Designing a minibinder against a bacterial HTH HARE-type domain

How can a small protein grip a surface that mixes charged, polar and greasy side chains? That is the problem posed by this site on a bacterial HTH HARE-type domain-containing protein. All structures and outcomes here come from computation, not experiment.

Target sequence: MEIAHNVLNDTGKPLHVTEIVQLAKKTYDVHLDRDSIVSAILKKIKAGKTFIRTAPNTFALKAYTPGKGGRHDN

Starting binder sequence: SRKEVESLISEAKSLETKLESLKKEAKRYKASDNAGILIDLALKDSEELRQAYKKNGATPEVLAMALDVVEGMEETFKSVRAKVEAAKAAAANQ

The predicted pose of the binder on its target:
Amino acid sequence: MEIAHNVLNDTGKPLHVTEIVQLAKKTYDVHLDRDSIVSAILKKIKAGKTFIRTAPNTFALKAYTPGKGGRHDN
Amino acid sequence: SRKEVESLISEAKSLETKLESLKKEAKRYKASDNAGILIDLALKDSEELRQAYKKNGATPEVLAMALDVVEGMEETFKSVRAKVEAAKAAAANQ
């Protein structure tokens, strides 16, 4: 069940876990438990799939490309 | 301010100790399949906070990160502790 994937795809940018929970409720009428969604995302990240972590409590789709300017982005 | 960030980092270090102990308890009582991964994330967030402070100082961004990291560590501690306490109570009934 990939409501978190859909929320991140809809926004096209990294989201804090509270934003993911809020948008899942608002857009898809789904109540996500914070610990459940974080652990599910982390399991995918550990497998090298679907998601990346960009900052504390903040996740994006693996395909996300930070900043087109490419300042010090390696 | 600098004092605020350093206080939050100190609080995060205290939470690390509690989370490490709780991780062992959660494993011992088989209280939650997710306890380890959630606690490991909290510990990683605390390390990243320390690195951000060391690199950037007490910027508004680092202060916001510190508040968020400590809040997340507290949420993880509370959630996993509740599951551990429930598992301990169930074991005591047997």

The 94-residue binder meets the target with its second and third helices. Every mutation is made in the binder, starting from the parent, the best design so far. Mutations carry forward only when a variant becomes the new parent.

1. In helix 2, binder L41 rests against target L42 and R53, and binder E48 forms a salt bridge with that arginine. How do L to F at position 41 and E to N at position 48 affect binding strength? Predicted strength decreases. No reliable pose emerges, but losing the salt bridge is a plausible cause.

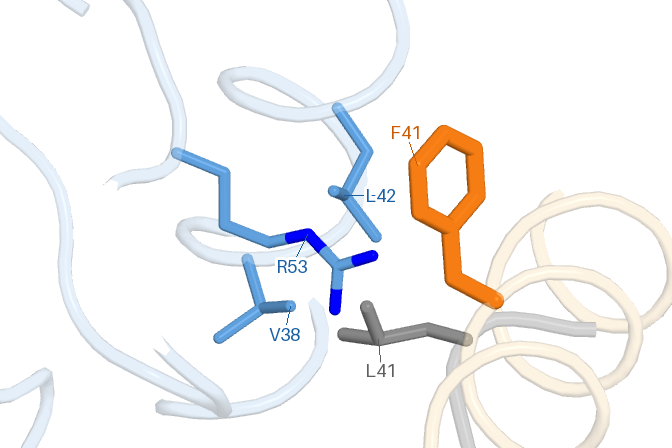
L to F at position 41, with the old side chain gray, the new one orange, and target V38, L42 and R53 blue. In every panel, a dashed line is a polar contact in that particular model; the text goes by what most predictions agree on, which may be fewer bonds.

2. Binder N34, I37 and L38 together cover target D35, V38, S39, L42 and K43, while binder S79 hydrogen-bonds to that aspartate. What happens to recognition with N to E at position 34, I to F at 37, L to H at 38 and S to T at 79? Predicted recognition suffers badly. The binder cannot be placed with confidence; bulkier side chains may crowd the target helix.

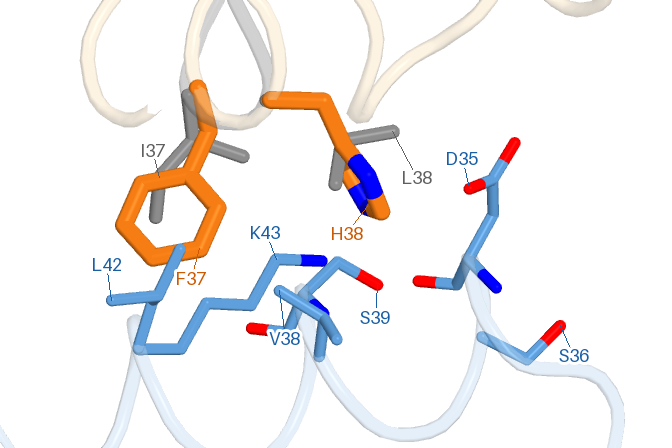
I to F at position 37 and L to H at 38, overlaid on the parent's pose near target D35, S39 and L42.

3. In helix 3, binder M65 contacts target P56, and binder E75 grazes target R34. Is affinity gained or lost with M to Q at position 65 and E to Q at 75? The variant is predicted to lose affinity. Its pose is uncertain, though polar glutamine may cover the proline ring less well than methionine.

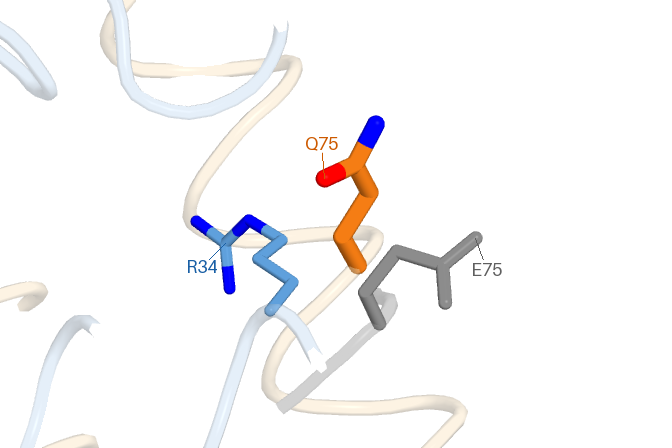
E to Q at position 75, beside target R34.

4. Binder L41 touches target L42 and R53, while binder D45 pairs with target R53 and touches P56. Would L to Y at position 41 and D to E at 45 give a firmer hold? No, the modelled hold is about as firm. Both keep their contacts and add hydrogen bonds to target N57, and the tyrosine also reaches target V38. The extra contacts bring no evident benefit.

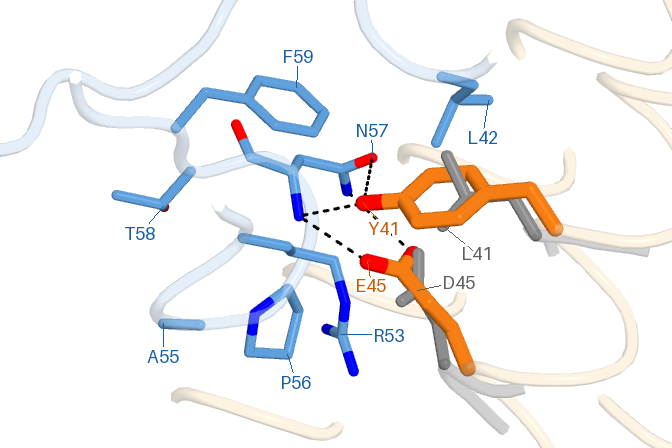
L to Y at position 41 and D to E at 45, near target L42, R53, P56 and N57.

5. Binder K44 sits near the like-charged target R53, and binder D68 hydrogen-bonds to target H16 and N57. Do K to E at position 44 and D to E at 68 make a stronger or weaker candidate? Neither; predicted binding is equivalent. Binder E44 finds no steady partner and E68 keeps the hydrogen bonds, suggesting both mutations are tolerated.

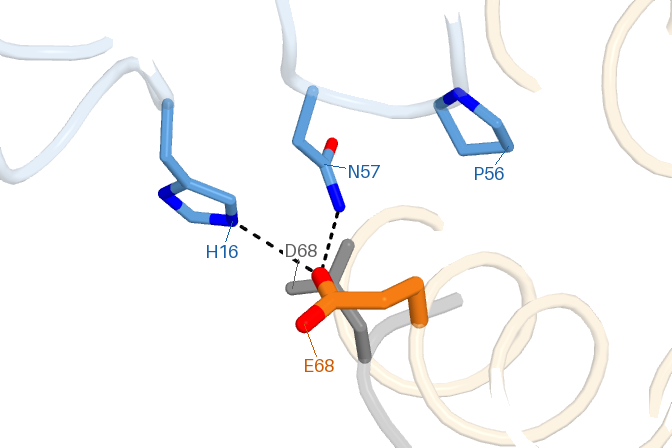
D to E at position 68, beside target H16, P56 and N57.

6. Binder I37 lies against target L42 and K43, binder K44 and E48 face target R53, and binder D68 bonds to target H16 and N57. What is the impact of I to V at position 37, K to M at 44, E to R at 48 and D to E at 68? Computed binding strength falls sharply. Contacts are unresolved, but reversing the charge at 48 probably repels target R53.

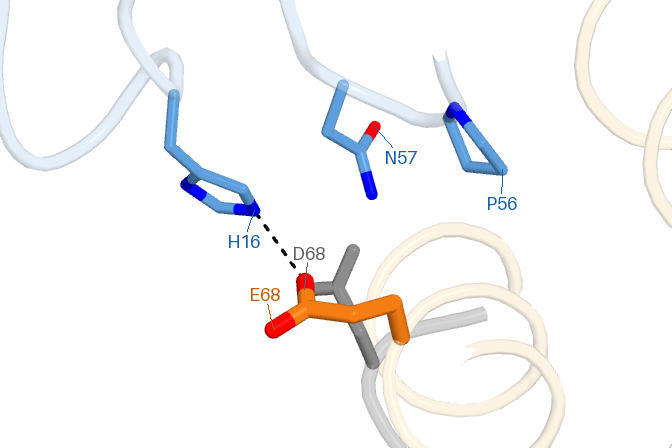
D to E at position 68, with target H16, P56 and N57.

7. Binder N34 hydrogen-bonds to target S39 and K43, and binder I37 touches target L42 and K43. How does recognition respond to N to D at position 34 and I to M at 37? Predicted recognition improves, and this variant becomes the parent. Binder D34 keeps the serine bond and forms a salt bridge with target K43, while the methionine adds contact with target S39. Binder E75 also pairs with target R34. Charge pairing and packing may both contribute.

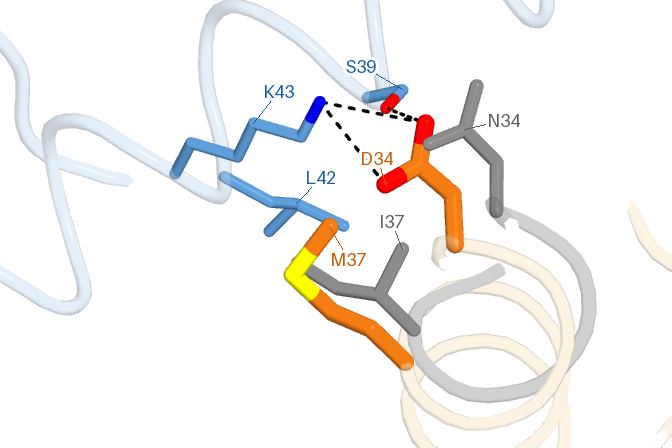
N to D at position 34 and I to M at 37, near target S39, L42 and K43.

8. Binder L38 contacts target D35, V38 and S39; binder E48 and E75 pair with target R53 and R34; binder D68 bonds to target H16 and N57. Does affinity rise or fall with L to Y at position 38, E to F at 48, D to E at 68 and E to K at 75? Predicted affinity falls. No dependable pose results, and removing the acidic partners of both arginines may be responsible.

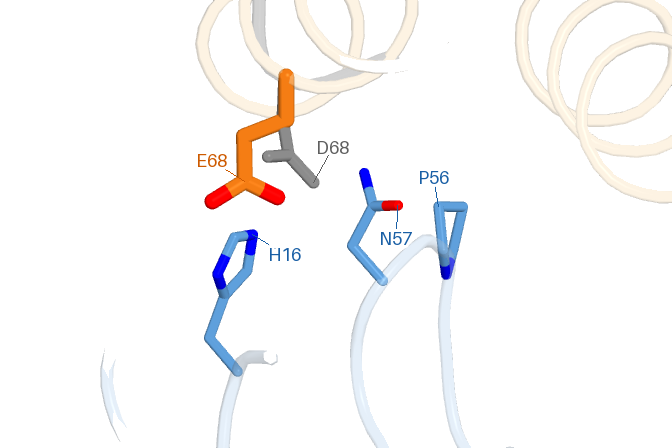
D to E at position 68, overlaid on the parent's pose near target H16 and N57.

9. Binder D45 and E48 both form salt bridges with target R53. Would the binder hold more firmly with D to P at position 45 and E to A at 48? No, it is expected to hold far less firmly. Its placement is unclear, but both acids are gone, and proline probably distorts helix 2.

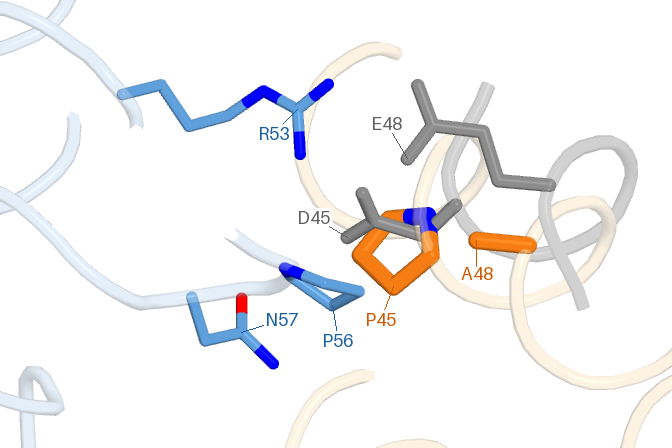
D to P at position 45 and E to A at 48, near target R53, P56 and N57.

10. Binder L41 touches target L42 and R53, and binder E48 pairs with that arginine. Is the candidate stronger or weaker with L to I at position 41 and E to A at 48? Weaker, by prediction. The model settles on no clear pose, and the missing acid is again a suspect.

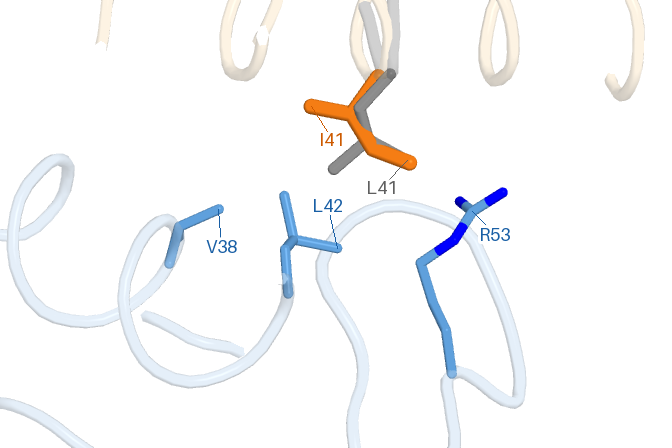
L to I at position 41, beside target V38, L42 and R53.

11. Binder M37 covers target S39, L42 and K43, and binder D68 bonds to target H16 and N57. What do M to Y at position 37 and D to I at 68 do to binding strength? Predicted strength drops steeply. The pose is unreliable, but isoleucine's side chain cannot hydrogen-bond, and tyrosine may be too bulky.

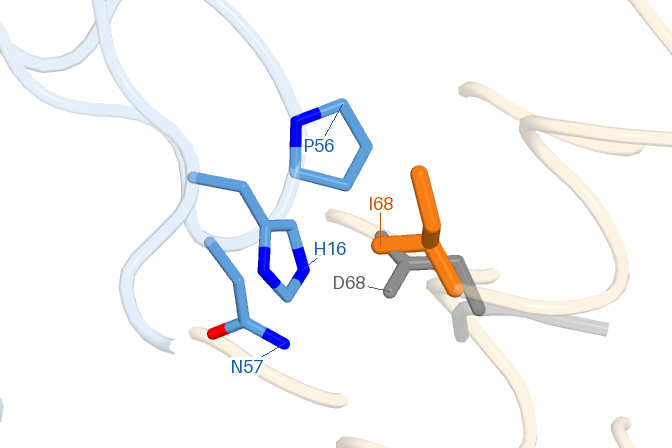
D to I at position 68, beside target H16, P56 and N57.

12. Binder D45 and E48 pair with target R53, binder G72 skims target R34 and N57, and binder E25, in helix 1, has no lasting contact. How is recognition affected by E to Q at position 25, D to N at 45, E to D at 48 and G to S at 72? Modelled recognition improves, making this the parent. Binder N45 hydrogen-bonds to target R53 and N57, binder D48 keeps the salt bridge and touches target P56, and binder S72 bonds to target N57. This network may outweigh some contacts lost by binder M37 and D68, though no single mutation can be credited.

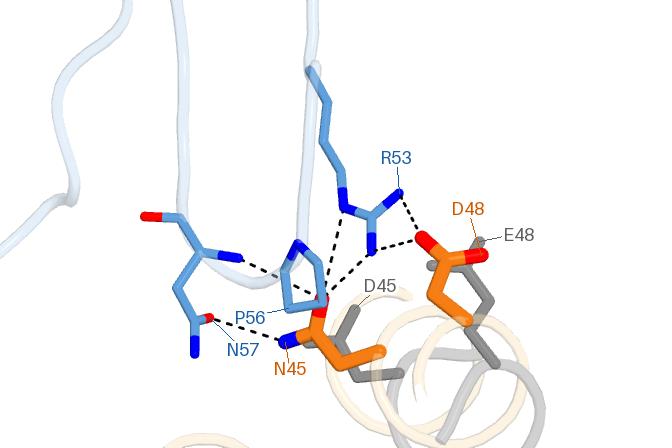
D to N at position 45 and E to D at 48, near target R53, P56 and N57.

13. Binder D48 pairs with target R53, binder V69 touches target P56, binder D68 bonds to target H16 and N57, and binder S79 to target D35. Is affinity gained or lost with D to I at position 48, D to E at 68, V to M at 69 and S to H at 79? Much predicted affinity is lost. The contacts cannot be trusted, but larger side chains may compound the missing salt bridge.

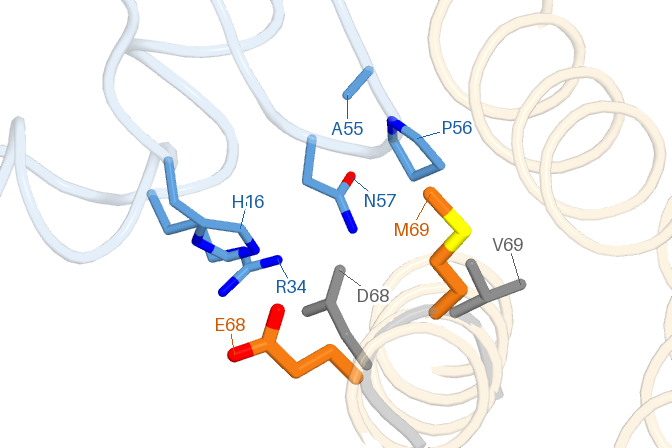
D to E at position 68 and V to M at 69, overlaid on the parent's pose near target H16, P56 and N57.

14. Binder M37 rests on target L42 and K43, and binder E75 now only brushes target R34. Would M to L at position 37 and E to R at 75 tighten the hold? Yes, the predicted hold is firmer, and this variant becomes the parent. Leucine keeps the same partners, and binder R75 lies against target R34 despite their like charges. Binder K44 approaches target R53 as binder L41 leaves it. Leucine may fit better, but the contacts do not clearly explain the gain.

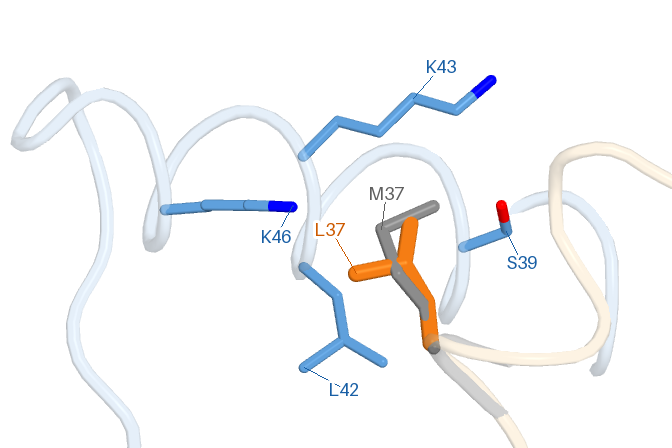
M to L at position 37, beside target S39, L42, K43 and K46.

15. Binder L37 contacts target L42 and K43, and binder D48 engages target R53 and P56. Do L to S at position 37 and D to E at 48 make a stronger or weaker candidate? Far weaker, the prediction suggests. Glutamate preserves the contacts at 48, whereas serine scarcely reaches target S39 and L42, so lost hydrophobic packing is the likelier cause.

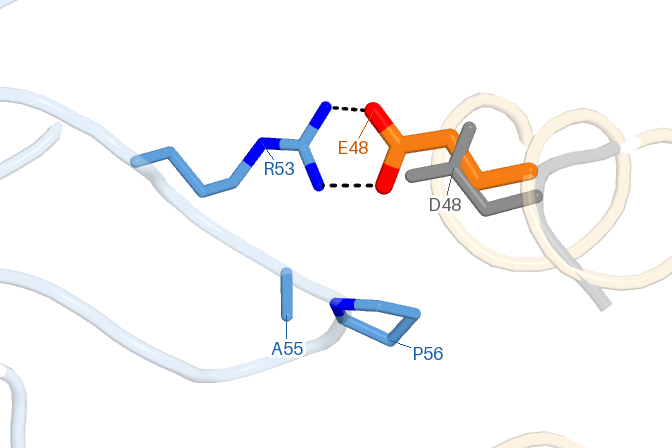
D to E at position 48, beside target R53, A55 and P56.

16. Binder L38 touches target D35 and V38, while binder N45, D68 and V69 together engage target H16, R53, P56 and N57. How does binding strength respond to L to N at position 38, N to Q at 45, D to E at 68 and V to W at 69? Computed strength decreases greatly. No convincing pose appears; asparagine may sacrifice packing, and tryptophan may crowd the target's loop.

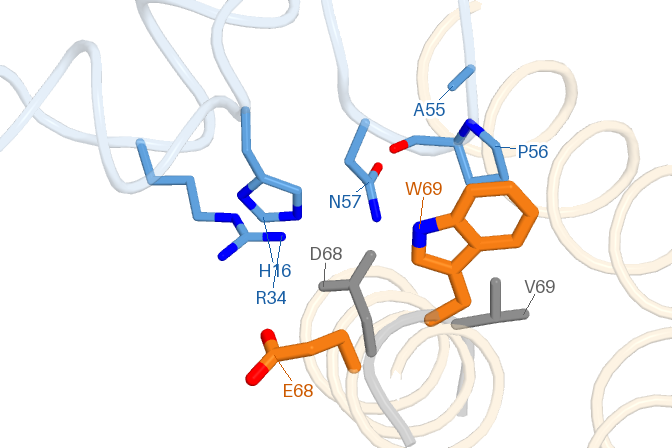
D to E at position 68 and V to W at 69, overlaid on the parent's pose near target H16, P56 and N57.

The best design is variant 14, which has a confidently modelled interface and is predicted to bind far better than the start.

Its sequence: SRKEVESLISEAKSLETKLESLKKQAKRYKASDDAGLLIDLALKNSEDLRQAYKKNGATPEVLAMALDVVESMERTFKSVRAKVEAAKAAAANQ

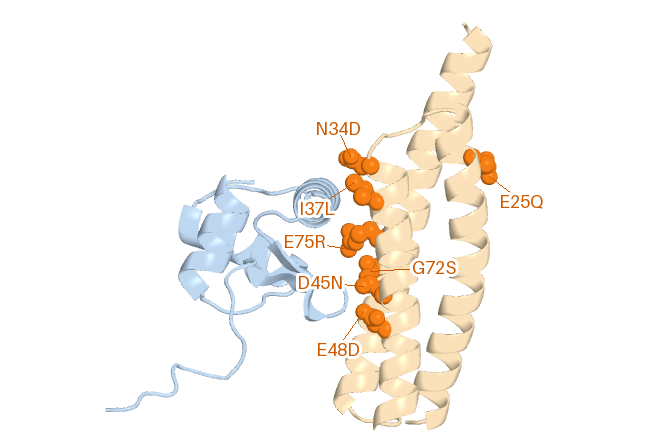
The final complex, with the target pale blue, the binder pale orange and side chains that differ from the start as orange spheres.

What does this target want from a binder? In helix 2, the predictions favor aspartate at position 34 facing target K43, and leucines at 37, 38 and 41 over the patch around target V38 and L42. They also favor an acid at 48 for target R53: every variant lacking one fares worse, although each carries other mutations. Around target H16, P56 and N57, they favor compact hydrogen-bonding side chains (binder N45, D68 and S72), with binder M65 and V69 against the proline.

On the evidence of combined mutations, the predictions discourage small or aromatic residues at 37, replacing the leucine at 38, proline at 45, a hydrophobic residue at 68, and extra bulk at 69 or 79.